# Mutating a minibinder against a Fiersviridae coat protein

The target is a coat protein from Fiersviridae.

Target sequence: MPTMANITVKKNDGTTDQIWTAVQASGGDKSPAIWRNLSVGPAASFQPEMKMTSRPNGDGSVRRIEGSIDWKQYALGTDGINRKVNVGIVKFDVVVPQGMTSTDLNEFASQSSNLFGSALLKQCIKDGFAPQ

Starting binder sequence: SPKQSEEELLRSLRVIFAELKTLPDSEADTALFWAVAVIQVTLENPDAKRYRALAIEFLEAFFRKMAKVKGLSPEQKEQLAAIRRRFEALKRS

Predicted structure:
Amino acid sequence: MPTMANITVKKNDGTTDQIWTAVQASGGDKSPAIWRNLSVGPAASFQPEMKMTSRPNGDGSVRRIEGSIDWKQYALGTDGINRKVNVGIVKFDVVVPQGMTSTDLNEFASQSSNLFGSALLKQCIKDGFAPQ
Amino acid sequence: SPKQSEEELLRSLRVIFAELKTLPDSEADTALFWAVAVIQVTLENPDAKRYRALAIEFLEAFFRKMAKVKGLSPEQKEQLAAIRRRFEALKRS
């Protein structure tokens, strides 16, 4: 079982670090692990958040990892109140067969994650379009 | 829990305080947002009295930084003036 930890990623510039802080470890199956980006604002209500849970499926043939990322965009109104004006959402659902060989499992985990972080998929998210 | 929430608030304040120092002038809206958010979660929050001194320190650094920012829009200047009035009133209470 992996140990809960902070996650460091790069900002859009590709060079500046951004820390997603571990604020809650998973307490076991169906209990969420939670990360927040504390750089965005001073309280959880302003901060982007990633949640992740894990559980076995019905007959135990697979384990599922279910999660989401919410990226809240706030703006200061002319009335002096910060309001949420948009939210970006990622949802993910990973099915991990328990009988998978180590070779296939390692490539499944690695290549799936690398695809989502690829330059092409980042551009698709920024544009809001599948590649054409 | 309330105890975890207080620790998270302190950690978050320290992070944005450190980042304010290097925030570029083009991100003035980010600084304006932080200033209002700090006021809301600390100075206007009766349950956050223990963070009052840190919040005041942040806001004073914010005003020093904003005094040096060039090219603020009329809307940004109006927001800054409103934040200053709100902060000065809260300091007196």
């Amino acid at each position: 079982m992996p140990t809960m930890a902070n996650i460091t990623v790069k900002k859009n510039d590709g060079t500046t670090d951004q820390i997603w802080t571990a604020v809650q470890a998973s307490g076991g199956d169906k209990s969420p692990a939670i990360w927040r980006n504390l750089s965005v604002g001073p309280a959880a209500s302003f901060q982007p958040e990633m949640k992740m849970t894990s559980r076995p499926n019905g007959d135990g043939s697979v384990r599922r990892i279910e999660g989401s990322i919410d990226w809240k965009q706030y703006a200061l109104g002319t009335d002096g109140i910060n309001r949420k004006v948009n939210v970006g959402i990622v949802k993910f659902d990973v099915v991990v067969p328990q009988g998978m060989t180590s070779t296939d499992l390692n490539e499944f985990a690695s290549q799936s994650s690398n695809l989502f972080g690829s330059a092409l998929l980042k551009q698709c998210i920024k544009d809001g379009f599948a590649p054409q | 829990s309330p105890k975890q929430s207080e620790e998270e608030l302190l950690r978050s304040l320290r992070v944005i305080f450190a980042e304010l120092k290097t925030l570029p002038d083009s991100e003035a809206d980010t600084a304006l947002f932080w200033a209002v958010a700090v006021i809301q979660v600390t100075l206007e929050n009766p349950d956050a009295k223990r963070y009052r001194a840190l919040a005041i320190e942040f806001l004073e650094a914010f005003f020093r930084k904003m005094a040096k920012v060039k090219g603020l829009s009329p809307e940004q200047k109006e927001q800054l003036a409103a934040i200053r009035r709100r902060f000065e009133a809260l300091k007196r209470s």

All structures and binding effects described here are computed, and none has been measured.

## Arg11 to Phe, Leu13 to Asp

The first mutant changes the binder's arginine 11 to phenylalanine and leucine 13 to aspartate, and it ranks far worse than the starting design. Both sit in helix 1, where Arg11 rests against the target's Thr21 and Leu38, and Leu13 only grazes its Pro42. The mutant has no reliable pose, so any explanation is tentative, but a charge replacing leucine could unsettle the binder's own packing.

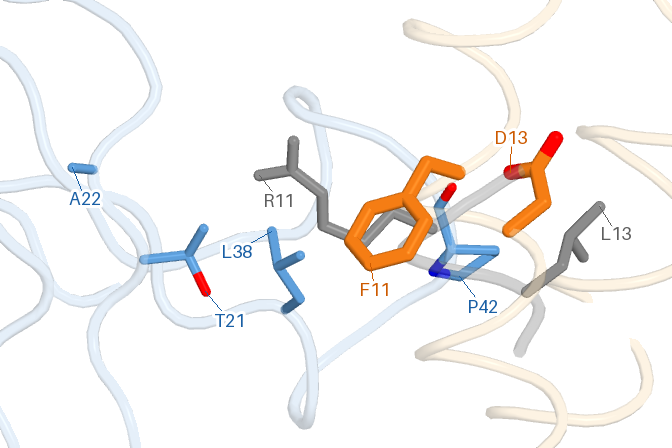
Arg11 to Phe and Leu13 to Asp, overlaid on the earlier pose, with old side chains gray, new ones orange and the target's Thr21, Ala22, Leu38 and Pro42 blue. In every panel, a dashed line is a polar contact in that particular model; only those that persist from model to model count as bonds in the text.

## Arg11 to Tyr, Glu19 to Lys

With arginine 11 to tyrosine and glutamate 19 to lysine, predicted affinity decreases sharply. Glu19 normally hydrogen bonds to the target's Ser39, but this mutant cannot be placed with confidence. Both mutants so far put a rigid ring at position 11, which may fit poorly where the flexible arginine lay.

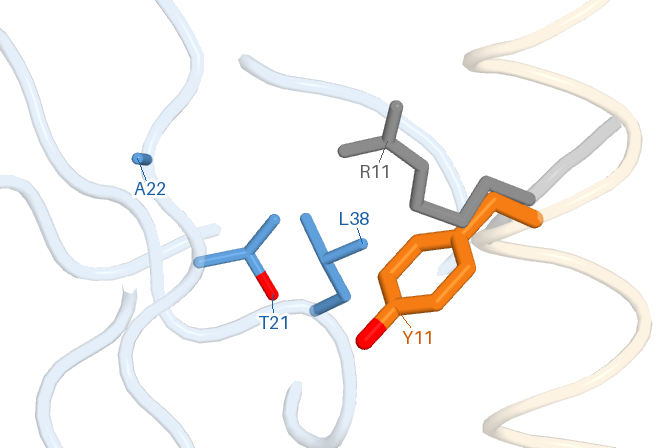
Arg11 to Tyr, overlaid on the earlier pose, beside the target's Thr21, Ala22 and Leu38.

## Ser12 to Trp, Trp34 to Met

Changing serine 12 to tryptophan and tryptophan 34 to methionine gives a much poorer predicted binder. Ser12 tucks against the target's Pro42 and hydrogen bonds to its Gln47, while Trp34, in helix 2, bonds to the backbone of the target's Val40. No dependable pose emerges. Tryptophan may crowd the serine's spot, and methionine has no side-chain donor to replace the indole NH.

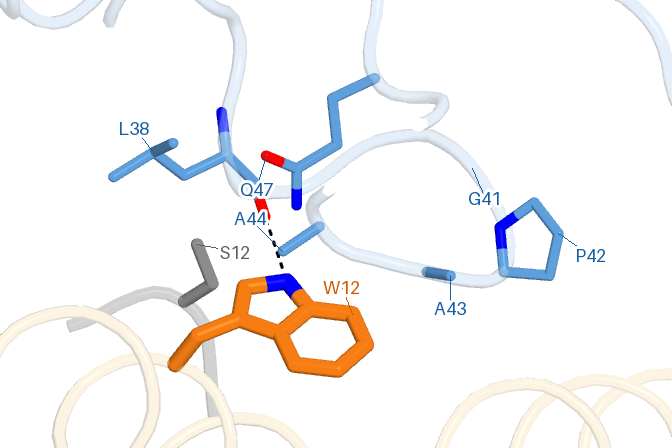
Ser12 to Trp, near the target's Leu38, Pro42 and Gln47.

## Leu9 to Lys, Gln79 to Leu

Leucine 9 to lysine with glutamine 79 to leucine ranks about the same as the starting design, which stays the running best. Either residue at position 9 just brushes the target's Pro42. In helix 4, Leu79 leans on the target's Leu76 as glutamine did, so the greasier side chain brings no evident gain.

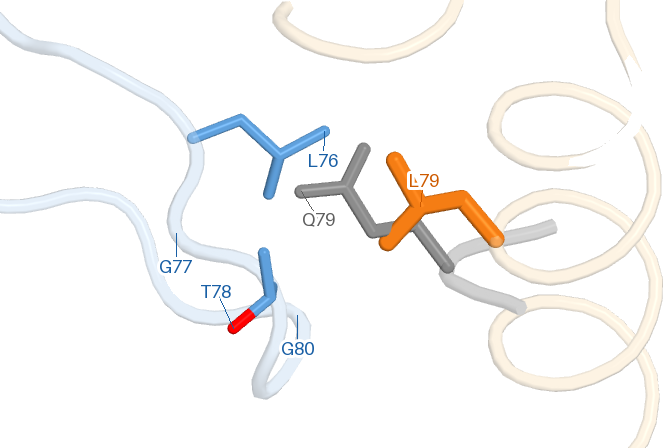
Gln79 to Leu, beside the target's Leu76, Gly77, Thr78 and Gly80.

## Val36 to Ala, Ile56 to Phe

The modelled interaction gets much stronger with valine 36 to alanine and isoleucine 56 to phenylalanine, and both are carried forward. Val36, in helix 2, pressed against the target's Leu76 and Asn82, whereas alanine only skims these and Gly80. Position 56, in helix 3, has no lasting target contact before or after.

New contacts appear elsewhere: the binder's Val41 meets the target's Phe46, and its Glu78 and Ala82 meet the target's Thr78 and Asp79, respectively. A smaller residue at 36 may let helices 2 and 4 settle closer, though Phe56 could also act through the binder's fold.

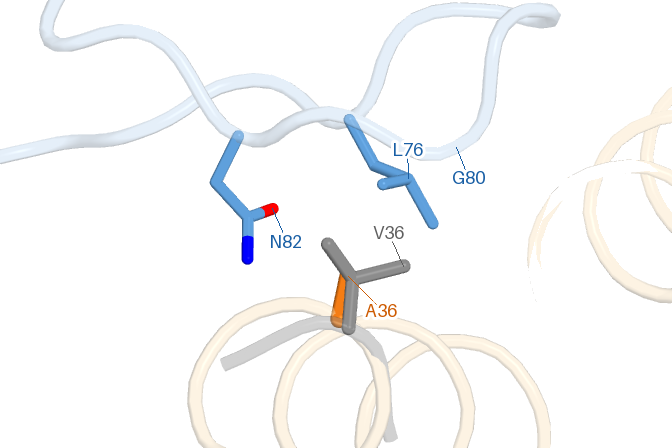
Val36 to Ala, facing the target's Leu76, Gly80 and Asn82.

## Ser12 to Asn, Ala36 to Val

Serine 12 to asparagine, together with alanine 36 back to valine, ranks far worse than the new running best. Asn12 keeps serine's contacts and adds a hydrogen bond to the backbone of the target's Pro42. Val36 regains its packing, but the binder's Val41 loses the target's Ala43 and Phe46, and its Gln40 loses a bond to the backbone of the target's Asn82. This fits valine propping helix 2 away, although Asn12 may share the blame.

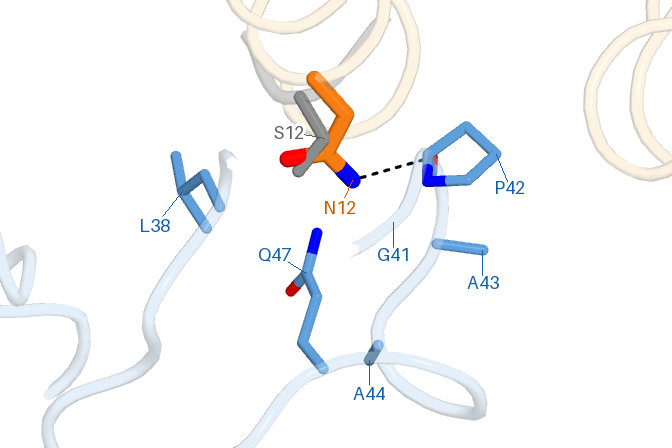
Ser12 to Asn, near the target's Leu38, Pro42 and Gln47.

## Glu19 to Asp, Ala37 to Glu

Glutamate 19 to aspartate plus alanine 37 to glutamate is predicted to destabilize the complex greatly. Ala37, in helix 2, nestles against the target's Pro42 and Phe46. The shorter acid at 19 might miss the target's Ser39, or the charge at 37 might sit badly beside these neighbors. Without a trustworthy pose, the cause stays open.

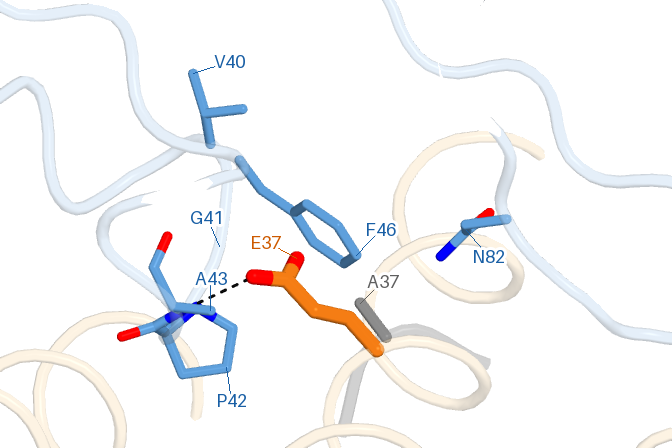
Ala37 to Glu, near the target's Pro42, Phe46 and Asn82.

## Ala37 to Val, Glu75 to His

Predicted affinity decreases steeply with alanine 37 to valine and glutamate 75 to histidine, and the binder again finds no convincing placement. Glu75, in helix 4, hardly reaches the target's Thr78, making position 37 the likelier suspect. Valine branches right beside the backbone, which could be awkward against the target's Pro42 and Phe46.

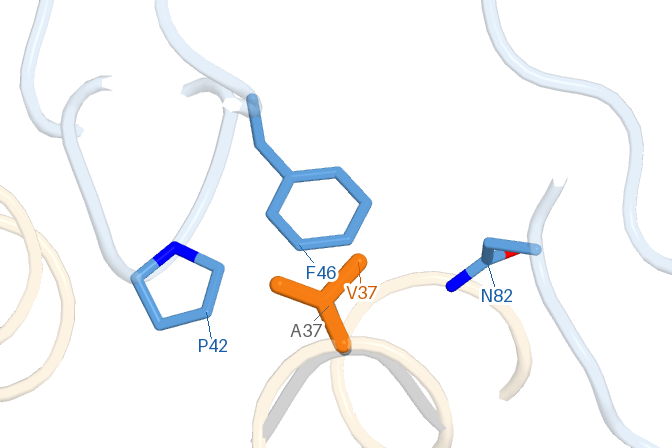
Ala37 to Val, overlaid on the earlier pose, beside the target's Pro42, Phe46 and Asn82.

## Ser12 to Lys, Phe33 to Asn

Serine 12 to lysine with phenylalanine 33 to asparagine makes a far poorer predicted binder. Phe33, in helix 2, lies against the target's Phe46, Tyr74 and Asn82, and its backbone hydrogen bonds to that asparagine. The mutant's pose is uncertain, but a small amide is probably a poor substitute among aromatic rings, and lysine is much longer than the serine it replaces.

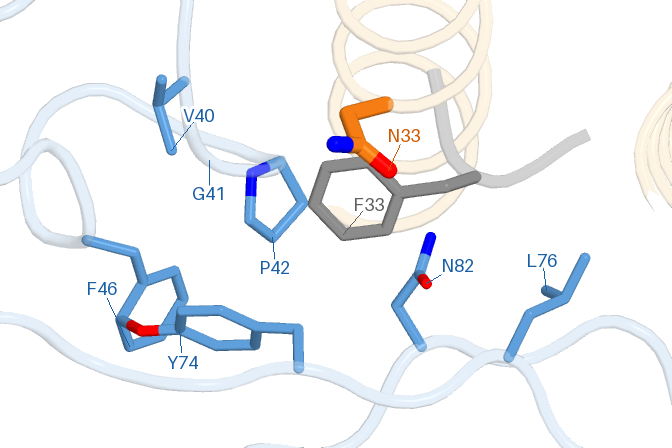
Phe33 to Asn, near the target's Phe46, Tyr74, Leu76 and Asn82.

## Val15 to Met, Phe33 to Pro

When valine 15 goes to methionine and phenylalanine 33 to proline, the modelled interaction gets much weaker. Met15, in helix 1, keeps the target's Leu38 and also reaches its Ser39. Pro33 retains the backbone bond to the target's Asn82 and touches Leu76, but gives up Phe46 and Tyr74. The binder's Trp34 also loses its hydrogen bond. These losses in helix 2 plausibly outweigh methionine's extra reach.

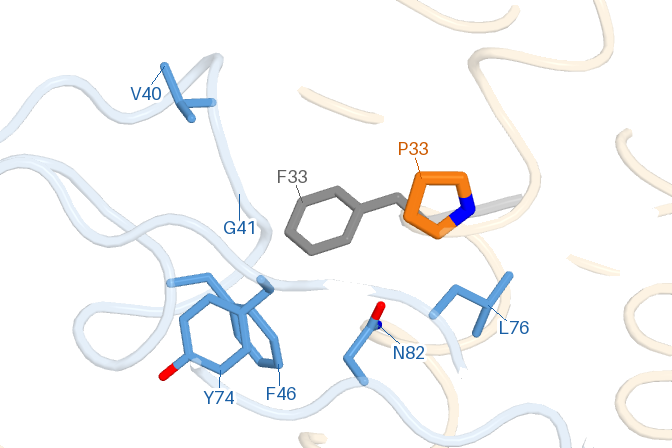
Phe33 to Pro, near the target's Phe46, Tyr74, Leu76 and Asn82.

## Ser12 to Val, Phe33 to Asn

Serine 12 to valine paired with phenylalanine 33 to asparagine ranks far worse. Val12 touches the target's Leu38 and Pro42 but has no hydroxyl to offer Gln47. Asn33 hydrogen bonds to the target's Asn82 while leaving the aromatic pair uncovered. The salt bridge from the binder's Glu8 to the target's Arg36 goes too, as does the bond from the binder's Trp34, suggesting a wider loosening.

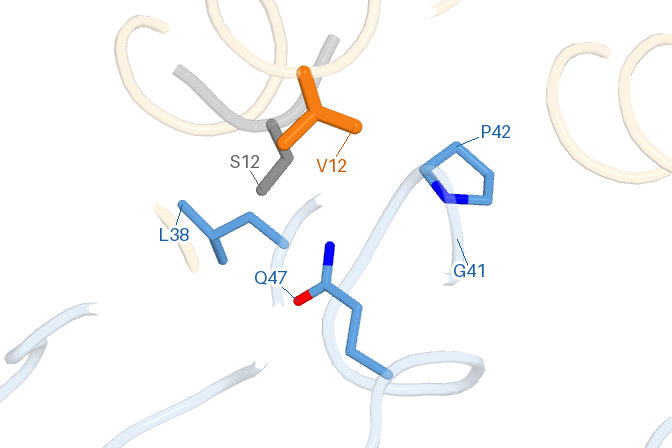
Ser12 to Val, near the target's Leu38, Gly41, Pro42 and Gln47.

## Ser12 to Met, Phe33 to Asn

With serine 12 to methionine and phenylalanine 33 to asparagine, predicted affinity again decreases heavily. Met12 spreads over the target's Leu38, Pro42 and Ala43 without bonding to Gln47, and Asn33 keeps only the backbone bond to the target's Asn82. Asn33 has now fared badly with three different partners at 12, which points toward it without clearing them.

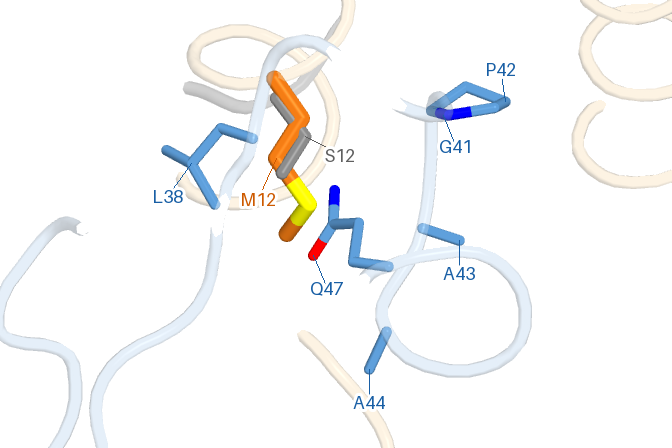
Ser12 to Met, near the target's Leu38, Pro42, Ala43 and Gln47.

## Trp34 to Ser, Ala37 to Gln

Tryptophan 34 to serine with alanine 37 to glutamine is predicted to destabilize the complex severely. In the running best, Trp34 hydrogen bonds to the backbone of the target's Ser39 and Val40, while the much shorter serine holds no lasting contact. Gln37 still fits against the target's Pro42 and Phe46, but the binder's Phe33 loses Phe46. Either the missing indole or a displaced Phe33 could explain the drop.

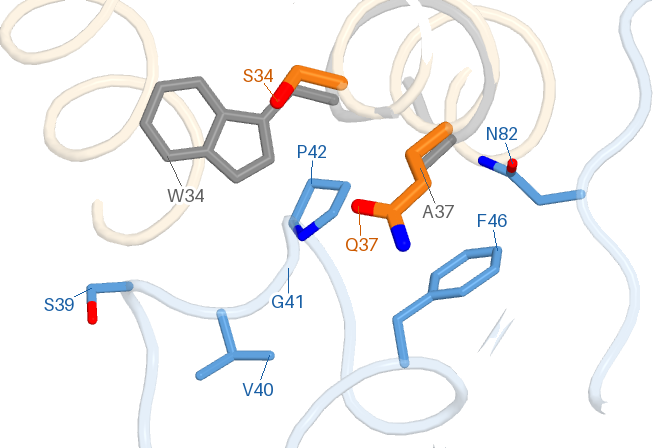
Ala37 to Gln and Trp34 to Ser, near the target's Ser39, Val40, Pro42 and Phe46.

## Phe33 to Ser, Gln40 to Phe

The mutant carrying phenylalanine 33 to serine and glutamine 40 to phenylalanine ranks far worse, with no credible pose. Gln40, in helix 2, hydrogen bonds to both the backbone and side chain of the target's Asn82, which a phenyl ring cannot do. Serine at 33 is probably too small and polar to cover the target's Phe46 and Tyr74.

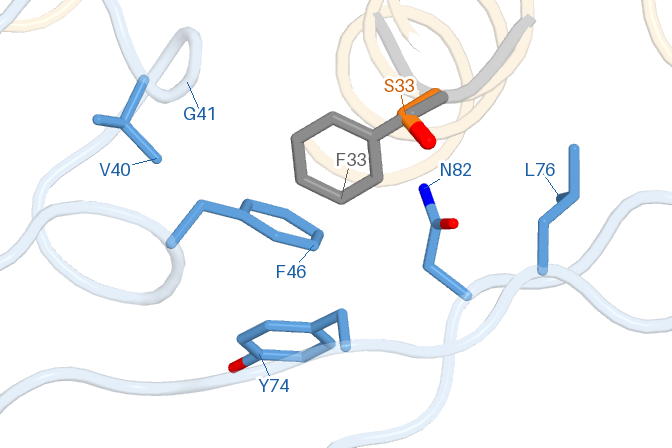
Phe33 to Ser, overlaid on the earlier pose, near the target's Phe46, Tyr74 and Asn82.

## Phe33 to Leu, Ala37 to Glu

Phenylalanine 33 to leucine with alanine 37 to glutamate leaves predicted affinity essentially unchanged, and the running best stands. Leu33 keeps the target's Phe46 and Tyr74, adds Ala75 and Leu76, and preserves the backbone bond to Asn82. Glu37 lies against the target's Pro42 and Phe46 and hydrogen bonds to Asn82, while the binder's Gln40 loses its bond to that residue's backbone.

Position 33 therefore seems to need nonpolar bulk more than a ring. Glutamate at 37, earlier part of a large loss, is tolerated in this pairing.

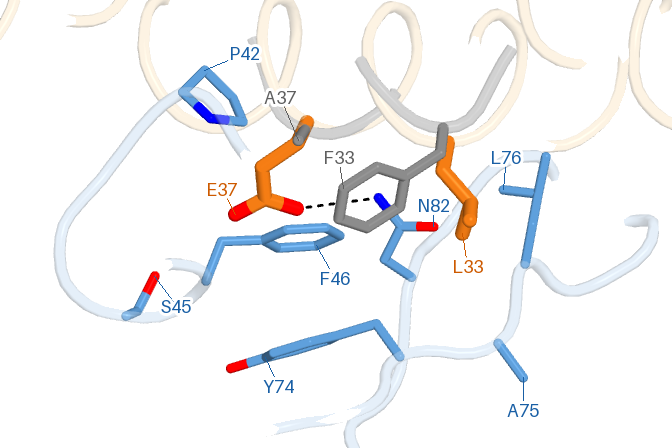
Phe33 to Leu and Ala37 to Glu, near the target's Pro42, Phe46, Tyr74, Leu76 and Asn82.

## Pro2 to Ser, Gln79 to Glu

The modelled interaction gets far weaker with proline 2 to serine and glutamine 79 to glutamate, and the binder shifts on the target. Position 2, in the opening loop, has no stable contact either way. Gln79 rested on the target's Leu76 and hydrogen bonded to its backbone, and Glu79 does neither. Since leucine was tolerated here earlier, the negative charge may matter more than the lost bond.

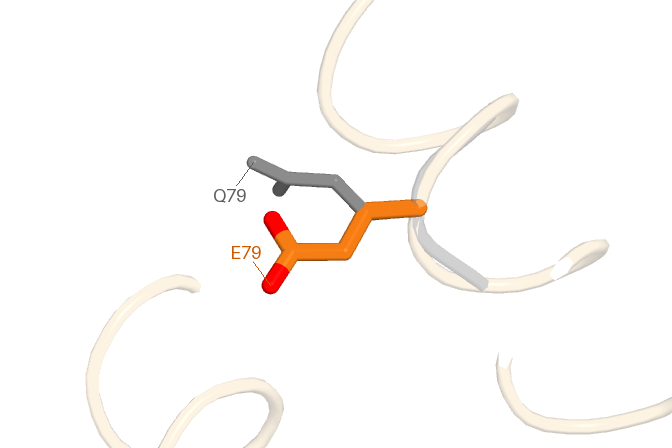
Gln79 to Glu, with the old binder overlaid on the new pose and no target residue near enough to draw.

## Glu19 to Lys, Glu75 to Ile

Glutamate 19 to lysine and glutamate 75 to isoleucine give a better predicted binder, which becomes the running best. Lys19 still touches the target's Ser39 but drops the hydrogen bond, and Ile75, like glutamate, only grazes the target's Thr78. Elsewhere, the binder's Pro2 and Ile16 pick up the target's Ala44 and Gly41, respectively.

Removing two acids might ease repulsion from the target's Asp79, but the contacts show no clear cause. Lys19's presence here does cast more suspicion on Tyr11 in the second mutant.

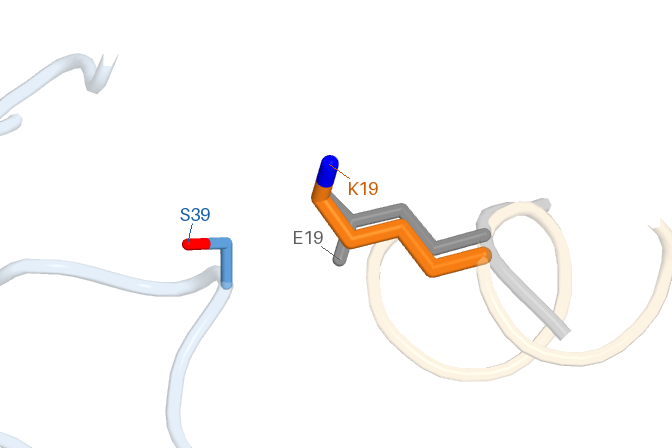
Glu19 to Lys, beside the target's Ser39.

## Ala48 to Phe, Lys49 to Pro

Alanine 48 to phenylalanine with lysine 49 to proline ranks better, and both are carried forward. They sit where a loop enters helix 3, and neither position holds on to the target before or after. The binder's Pro2, Lys3 and Gln4 even lose contacts, so the interface does not explain the gain. Proline often suits the start of a helix and may steady the fold.

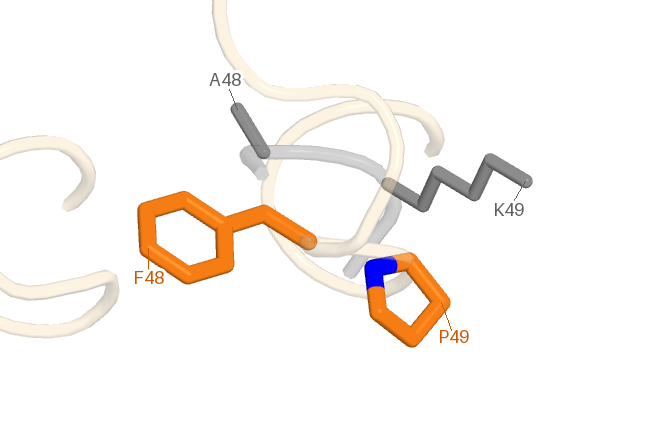
Ala48 to Phe and Lys49 to Pro, with no target residue near enough to draw.

## Arg11 to Ile, Lys19 to Glu

With arginine 11 to isoleucine and lysine 19 back to glutamate, predicted affinity stays about level, and neither is kept. Ile11 has only glancing contact with the target's Leu38, where arginine lay against it, and Glu19 restores the hydrogen bond to the target's Ser39. Unless the two effects cancel, neither the arginine nor the sign of the charge at 19 matters much.

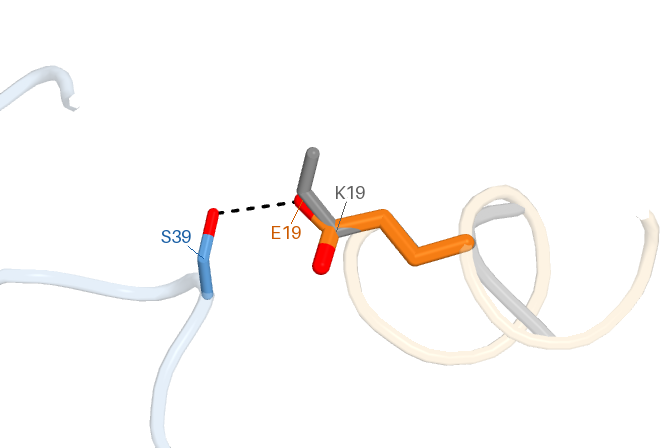
Lys19 to Glu, beside the target's Ser39.

## The final design

The best design is the mutant that introduced Phe48 and Pro49, and it also carries Lys19, Ala36, Phe56 and Ile75. It ranks far better than the start, with a confidently predicted interface.

Final binder sequence: SPKQSEEELLRSLRVIFAKLKTLPDSEADTALFWAAAVIQVTLENPDFPRYRALAFEFLEAFFRKMAKVKGLSPIQKEQLAAIRRRFEALKRS

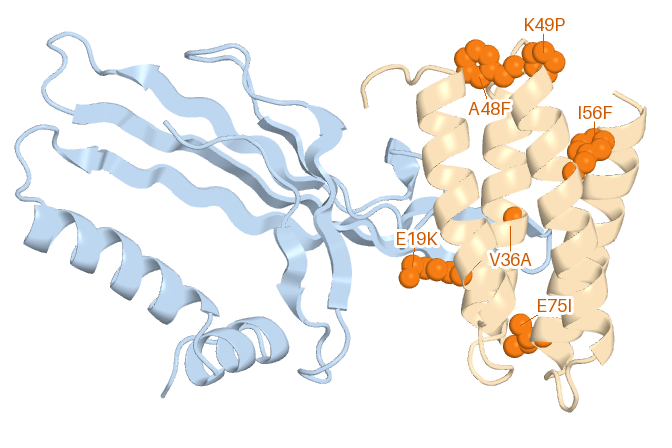
The whole final complex, with the target pale blue, the binder pale orange and side chains that differ from the start as orange spheres.

## What this target wants from a binder

The predictions favor an interface centered on helix 2. Binder position 33 wants a substantial nonpolar side chain, phenylalanine or possibly leucine, against the target's Phe46 and Tyr74. Trp34 and Gln40 supply hydrogen bonds to the target's Val40 backbone and Asn82, respectively. Alanine is favored at 36 and is the safest choice at 37, while Val38 and Val41 add nonpolar cover over the target's Pro42, Ala43 and Phe46.

In helix 1, the predictions favor small, polar Ser12 by the target's Pro42 and Gln47, with nonpolar Val15 and Ile16 along the loop from Leu38 to Pro42. Position 19 accepts glutamate or lysine. Helix 4 holds the target's stretch from Leu76 to Ile81, using a neutral residue at binder position 79 and a backbone hydrogen bond from Arg86.

The predictions argue against aromatic rings at 11, larger residues at 12, small polar residues or proline at 33, losing Trp34 or Gln40, valine at 36 or 37, and glutamate at 79. Every mutation came with a partner, so these preferences are inferences from paired changes.